Editing a nanobody against a bacterial carrier domain

The surface this nanobody covered was a mostly helical face of a bacterial carrier domain-containing protein. A strip of leucine, valine, methionine and alanine ran along one helix, with polar and largely acidic side chains beside it.

Target sequence: MTTEQAHSPRAISVDEALAWVAEMFEEPRENVQAATPRDEIPAWDSLGQLVLMAQLDERFGIRLTEAELPGLKSVQDILDVLQRHDRLTDGSLRTSA

Starting nanobody: QVQLVESGGGLVQAGGSLRLSCAASGFTDGIILTRWYRQAPGKEREWVAAITARGGRPYYADSVKGRFTISRDNAKNTVYLQMNSLKPEDTAVYYCNVILLDEDDHQYKYWGQGTQVTVSA

In silico complex, binder last:
């Protein structure tokens, strides 16, 4: 759940976020697109989800609850987390599609 | 550049308890997650528990929930695994592992050497 957010963590572009996801899960950059489902990313198993959660907290100051974790089923869901916490500089093209 | 030393393993009867330690030294800033794994002879390494560096939030594999407790002592850069109600199937080499982010947010993994836990019937 939320605490008051301080305006300090740096926002990144969507492309930078995709690169970050690729590095975190040890995937080639070209294999990671917004629509890429979790089950196409082998390292994004239950343990990879813990790594994701720890990186969201450390890098972006975003603390996901255990209730939020089951909703992360694609890379777009990660982008949505970043978006609703104002961590994306250029927003998602999802809103224009 | 990060060194991890596990200790606290040994021989114990079923129903007994052990406390494992994972002491981190060297370049330890940037550790974001510490994990325990175990590997029994002839089996693949399996995850056991994890604890976040920020907030100290613990997570457990189903096979150990309610029996094992992971905790952290920040002053000593040490993570513990308290193992209660031990069963022969808990017999394994136990390894700790850390996930670390460097100053440029690149991810690294480090492993300890392992400590043997043997649970006799």
């Amino acid at each position: 759940m939320t605490t008051e957010q301080a305006h300090s963590p740096r926002a990144i572009s969507v492309d930078e976020a995709l690169a970050w996801v690729a590095e975190m899960f040890e995937e080639p950059r070209e294999n990671v697109q917004a629509a890429t489902p979790r089950d196409e990313i082998p390292a994004w198993d239950s343990l990879g989800q813990l790594v994701l959660m720890a990186q969201l907290d450390e890098r972006f100051g975003i603390r996901l609850t255990e209730a939020e974790l089951p909703g992360l089923k694609s890379v777009q869901d990660i982008l949505d987390v970043l978006q609703r916490h104002d961590r994306l500089t250029d927003g998602s093209l999802r809103t224009s599609a | 550049q990060v060194q991890l030393v596990e200790s606290g393993g040994g021989l114990v009867q079923a129903g007994g308890s052990l406390r494992l330690s994972c002491a981190a030294s060297g370049f330890t800033d940037g550790i974001i997650l510490t994990r325990w794994y175990r590997q029994a002879p002839g089996k693949e390494r399996e995850w056991v528990a994890a604890i976040t560096a920020r907030g100290g939030r613990p997570y457990y594999a189903d096979s150990v929930k309610g029996r094992f407790t992971i905790s952290r002592d920040n002053a000593k850069n040490t993570v513990y695994l308290q193992m209660n109600s031990l069963k022969p199937e808990d017999t394994a080499v136990y390894y700790c592992n850390v996930i670390l982010l460097d100053e440029d947010d690149h991810q690294y993994k480090y492993w300890g050497q392992g400590t043997q836990v043997t649970v006799s019937a």

Residues are numbered sequentially along each chain, without an antibody numbering scheme. All structures and binding effects here came from computation, not experiment. Each step edited the baseline, meaning the best design up to that point, and was compared with it.

The first step combined I32->T, R57->N, I99->W and Q107->K, and the predicted verdict was greatly reduced binding. In the starting binder, I32 had rested on target A54, Q55 and E58, and I99 on V51. Binder R57 had formed a salt bridge with target D57, while Q107 had hydrogen-bonded to Q55 and the M24 backbone. The variant could not be placed reliably, so no single edit could be blamed. The starting design remained the baseline.

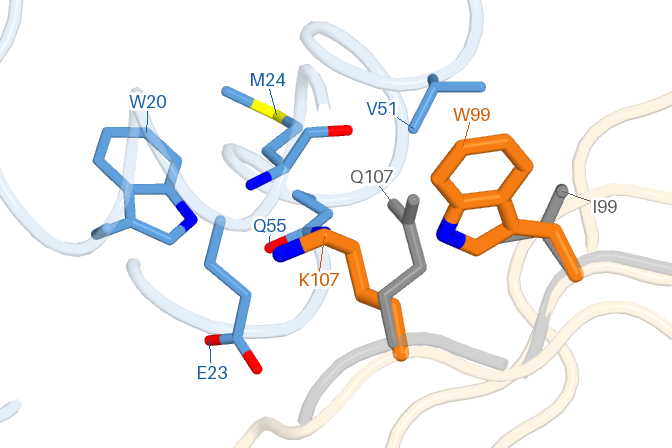
Q107->K and I99->W overlaid on the earlier pose near target W20, E23, M24, V51 and Q55, with old side chains gray, new ones orange and target residues blue. Only one of the repeated predictions is pictured each time, with dashes for its possible hydrogen bonds; the text goes by what most predictions agree on, which may be fewer bonds.

The sequence containing I32->Y, R35->K, R54->A and L101->F was predicted to bind far more loosely. Binder R54 had paired with target D57, L101 had lain against Q55 and E58, and R35 had grazed L47 and V51. Removing a salt bridge while putting rings at positions 32 and 101 may have been too disruptive, but there was no dependable model to check, and the edits were dropped.

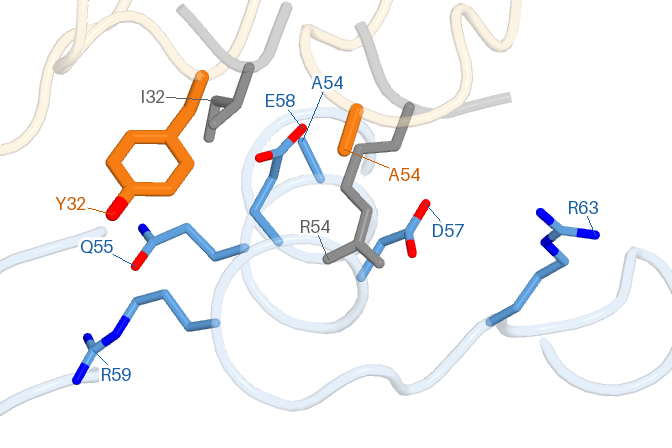
R54->A and I32->Y beside target A54, Q55, D57, E58, R59 and R63.

With G30->N, I32->V, Y59->L and I99->L, it seemed from the modeling that affinity was higher. Binder V32 kept the isoleucine's contacts, L99 still met target V51, and N30 only brushed E58. Binder L59 sat against target S46 and L50, where the tyrosine had touched L50 and M53. Binder T52 and R57 moved onto L50 and R35 onto L47, while L33 and W47 left L50 and Y37 left L47. The nonpolar strip may have fitted better this way, though the credit belonged to the group. All four edits entered the baseline.

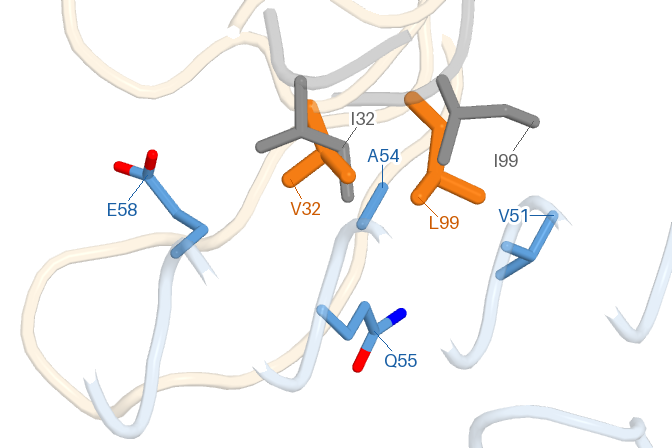
I32->V and I99->L with target V51, A54, Q55 and E58.

Modeled next was L33->E, which appeared to impair binding severely. The leucine had been in contact with target V51, and the glutamate variant found no trustworthy placement. A carboxylate against a nonpolar patch gives up water without gaining a partner, which probably explained the loss. L33 stayed.

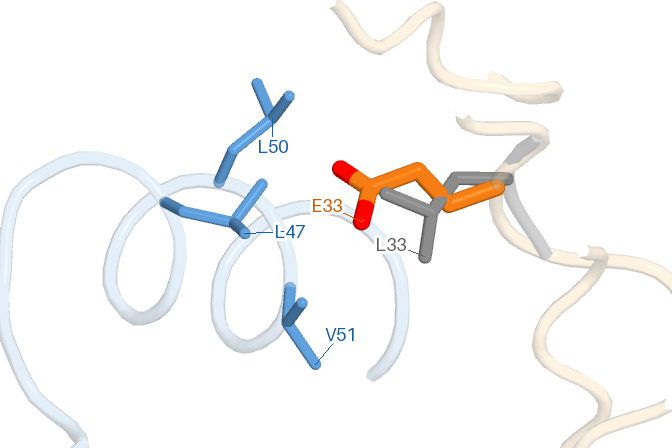
L33->E overlaid on the earlier pose beside target L47, L50 and V51.

The computed verdict on L99->Y was reduced binding. The tyrosine kept the contact with target V51 and even added a hydrogen bond to Q55. However, binder L101 came off Q55, and H106 and Q107 lost their hydrogen bonds to target E23. The larger ring apparently disturbed the rest of CDR3 at a cost the new bond could not repay, so leucine was kept.

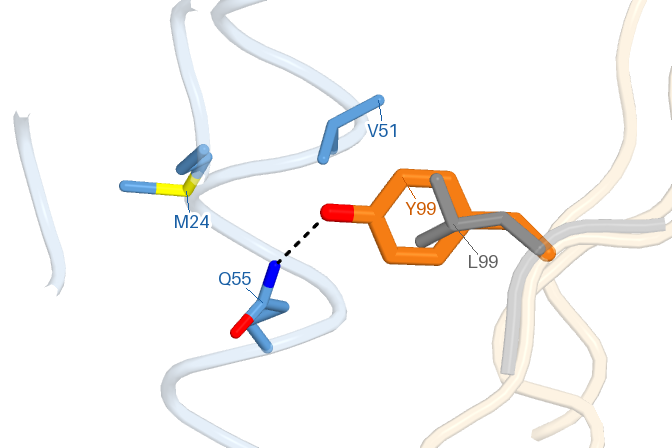
L99->Y among target M24, V51 and Q55.

The sequence carrying D29->E, N30->D, R57->N and L101->P was expected to bind much more weakly. Binder positions 29 and 30 had only skimmed target E58, whereas R57 had lain along L50 and M53, and L101 along Q55 and E58. No credible complex emerged. Extra negative charge near E58, a shorter residue at 57 and a proline constraining CDR3 were all plausible causes. The baseline stood.

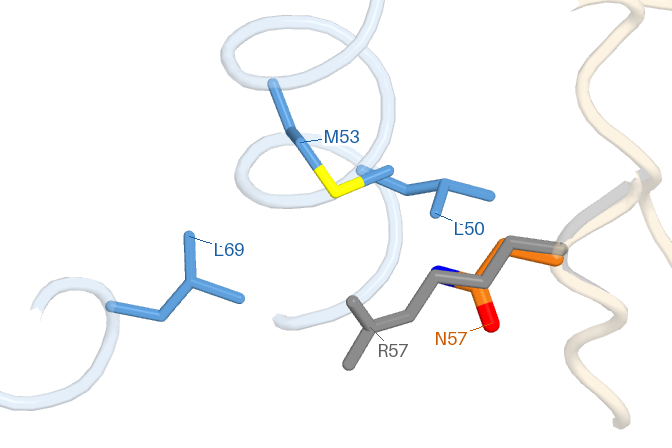
R57->N overlaid on the earlier pose near target L50, M53 and L69.

The combination V32->I, R57->E and L99->W seemed to leave predicted affinity much lower. Binder I32 touched the same residues as the valine, and W99 still reached target V51. E57 hardly met target L50 and no longer rested on M53, while binder L33 shifted from V51 to L50. The hydrogen bonds from H106 and Q107 to E23 disappeared, as they had with tyrosine at 99. That suggested crowding again, though the charge reversal could also have contributed. Nothing was retained.

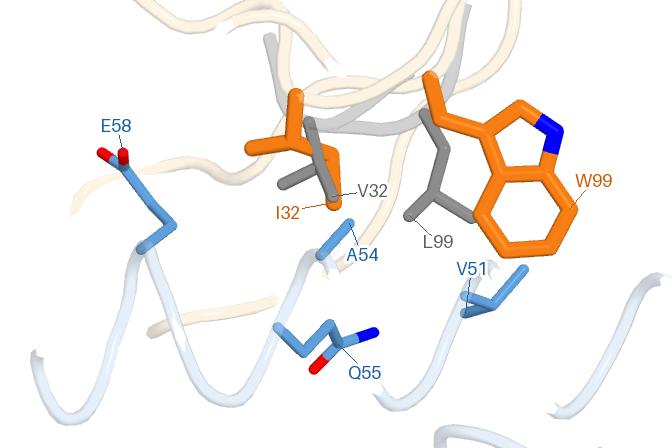
V32->I and L99->W against target V51, A54, Q55 and E58.

In the model, A50->S appeared to weaken binding sharply. The binder's alanine had made only glancing contact with target L47 and L50, and the serine variant had no reliable bound position. A hydroxyl may have been unwelcome beside those leucines, but such light contacts did not explain so large an effect. Alanine remained.

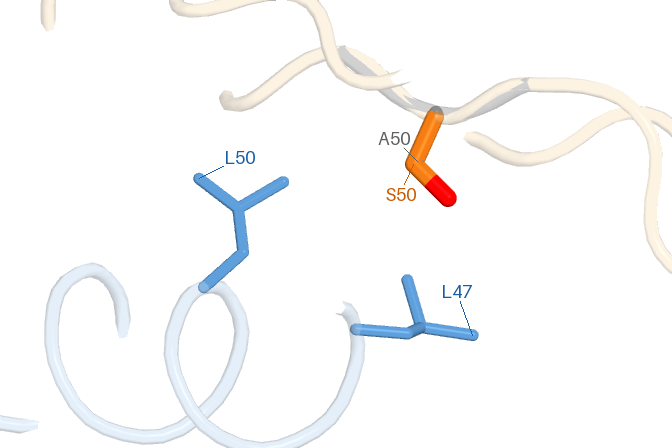
A50->S overlaid on the earlier pose next to target L47 and L50.

For L33->F, the predicted verdict was much poorer binding. The phenylalanine kept target V51 and reached L47 as well, but binder V32 lost E58 and L101 lost Q55. The ring may have propped its neighbors away from the helix. Together with the glutamate result, this suggested that position 33 needed both nonpolar character and moderate size. The edit was discarded.

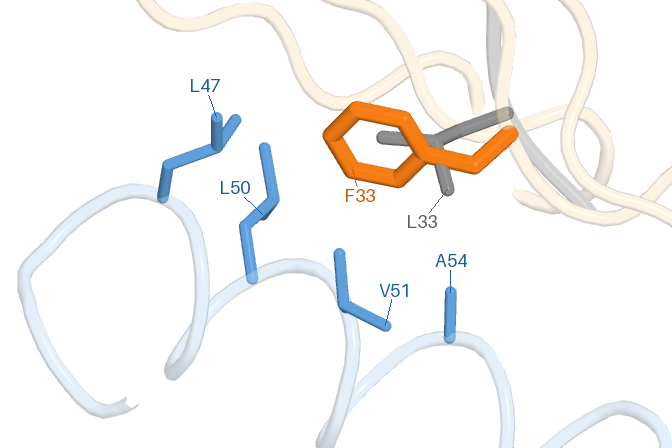
L33->F with target L47, L50, V51 and A54.

The sequence with R57->I, P58->T, L59->Y and D105->G was computed to bind about as tightly as the baseline. Binder I57 kept target L50 but not M53, Y59 kept S46 but not L50, and position 58 made no lasting contact either way. G105 gave up the aspartate's salt bridge to target R59, while the backbone of binder D104 gained a hydrogen bond to that arginine. Elsewhere, binder L33 gained L50, the Q107 backbone bonded to E23, and V32 lost A54. Gains and losses may have canceled, and the baseline was unchanged.

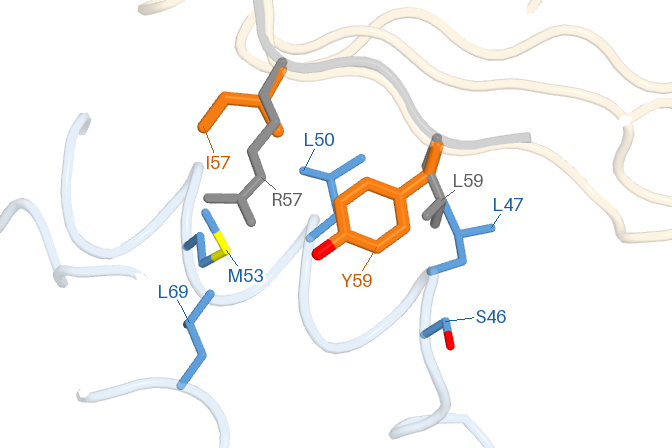
L59->Y and R57->I near target S46, L47, L50, M53 and L69.

It seemed that N30->G, L99->V and D105->G together raised predicted affinity. Binder position 30 still only grazed target E58, V99 fell short of V51, and Q107 loosened from E23 and M24. G105 lay lightly against target W20, E23 and R59, and the D104 backbone bond to R59 again appeared as the salt bridge went. Glycine's flexibility may have let the loop present its backbone, although that edit was not isolated. This variant became the baseline.

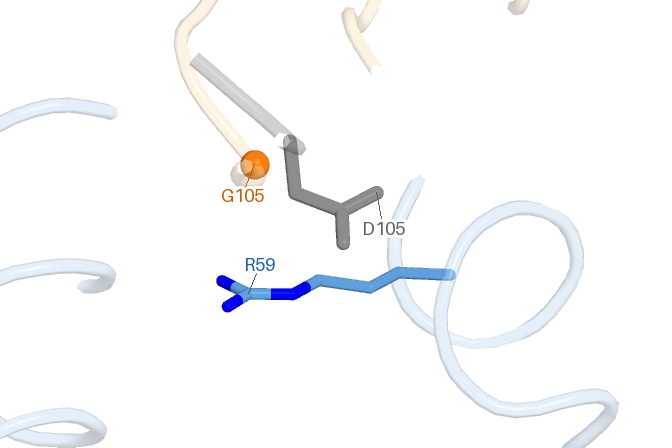
D105->G beside target R59.

Modeled alone, G30->N appeared to leave binding essentially unaffected. Both residues merely brushed target E58, so this edge position probably had little to do with the preceding gain. Glycine stayed.

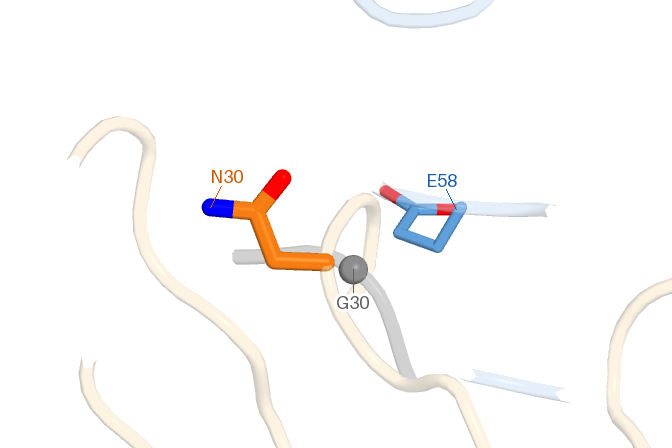
G30->N beside target E58.

The computed verdict on R54->N, G55->A and L101->H was a large drop in binding. Binder R54 had formed salt bridges with target D57 and E58. The asparagine still touched D57 and hydrogen-bonded to E58 but offered no charge, and A55 added only a faint touch on D57. H101 contacted target E58 and R59 in place of Q55 and E58, and H106 came away from E23. New contacts from binder V32 to Q55 and T52 to target A54 did not compensate. Lost charge pairing was a likely contributor, and the set was rejected.

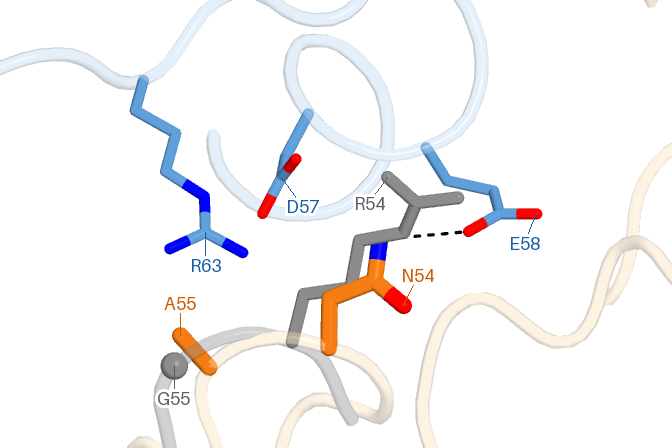
R54->N and G55->A near target D57, E58 and R63.

The sequence containing Q107->L was predicted to hold the target far less tightly. The glutamine had hydrogen-bonded to target Q55, which a leucine side chain cannot do, and the variant could not be positioned with any certainty. This single edit suggested that the polar amide mattered, so Q107 was kept.

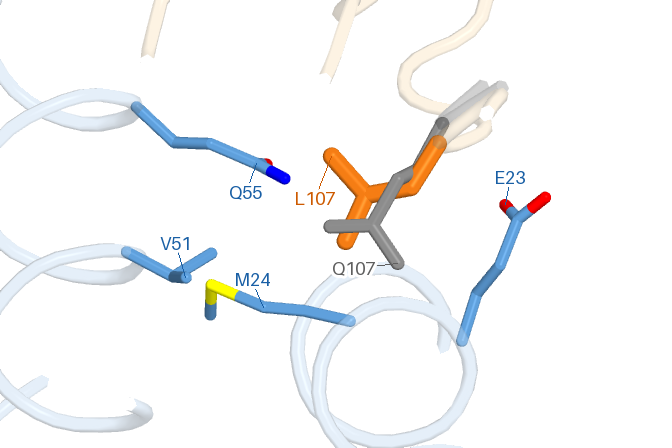
Q107->L overlaid on the earlier pose among target E23, M24, V51 and Q55.

L33->I, R35->T, R54->K and G105->E seemed to leave modeled affinity lower. Binder L33 rested on target L50 in this baseline, and I33 kept that contact and added A54. The shorter T35 largely withdrew from L47, and K54 paired with D57 but not E58. E105 lay against target R59, while the D104 backbone bond to R59 and the H106 bond to E23 were lost. The cost could not be divided among the edits, and none was carried forward.

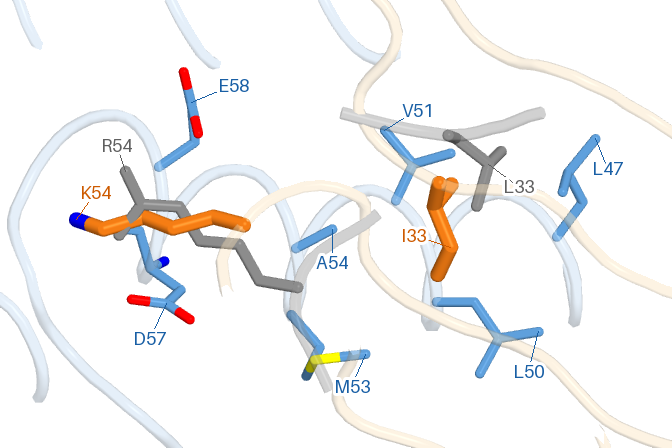
R54->K and L33->I with target L47, L50, V51, M53, A54, D57 and E58.

The model of V99->L indicated enhanced binding. The valine had had no steady partner, whereas leucine reached target V51. Binder V32 also settled onto Q55, T52 met target A54, and the Q107 backbone bonded to E23. Leucine was apparently long enough to fill the space without the disturbance seen with aromatic rings, and it joined the baseline. This also made D105->G the likeliest source of the gain it had shared with N30->G and L99->V.

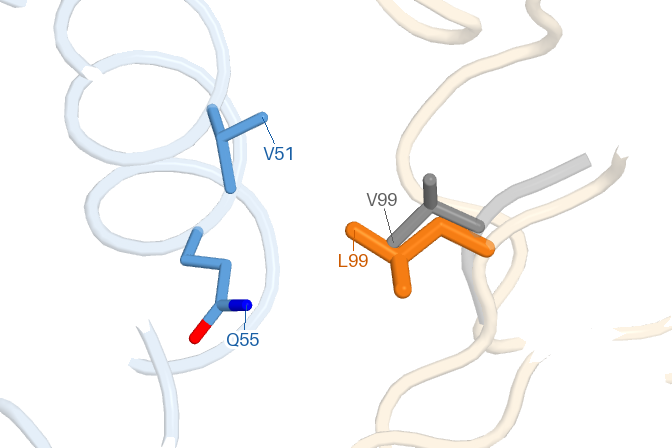
V99->L beside target V51 and Q55.

That design was the best overall, with a confidently modeled interface and far better predicted binding than the start. Its net edits were I32->V, Y59->L, I99->L and D105->G.

Final nanobody: QVQLVESGGGLVQAGGSLRLSCAASGFTDGIVLTRWYRQAPGKEREWVAAITARGGRPLYADSVKGRFTISRDNAKNTVYLQMNSLKPEDTAVYYCNVLLLDEDGHQYKYWGQGTQVTVSA

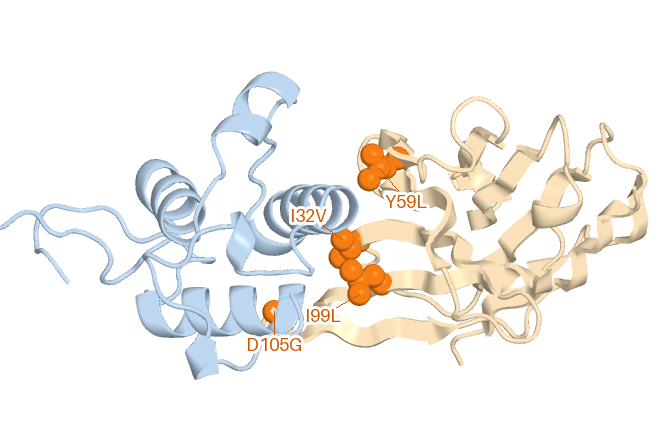
The whole final complex, with the target pale blue, the binder pale orange and side chains that differ from the start as orange spheres.

Overall, the predictions favored medium-sized aliphatic side chains along the target's helix from S46 to E58. The best-supported were leucines at binder positions 33 and 99, both against V51. Binder V32, L59 and L101 extended the coverage, though they were never tested singly. Binder R35 and W47 rested on target L47, and T52 on L50 and A54.

Around that core, the predictions favored matched polar partners. Binder R54 paired with target D57 and E58 despite the nearby R63, and K109 paired with E26. Binder R57 covered L50 and M53 and reached E66, although one variant with isoleucine there held level. Q107 bonded to target Q55 and, with H106, to E23. Glycine at 105 accompanied a backbone bond from D104 to target R59, while position 30 accepted either glycine or asparagine.

The predictions argued against charge or a large ring at binder position 33, aromatics or the shorter valine at 99, serine at 50 and leucine at 107. They also counseled caution about replacing R54, since every variant that did so fared worse, though always alongside other edits.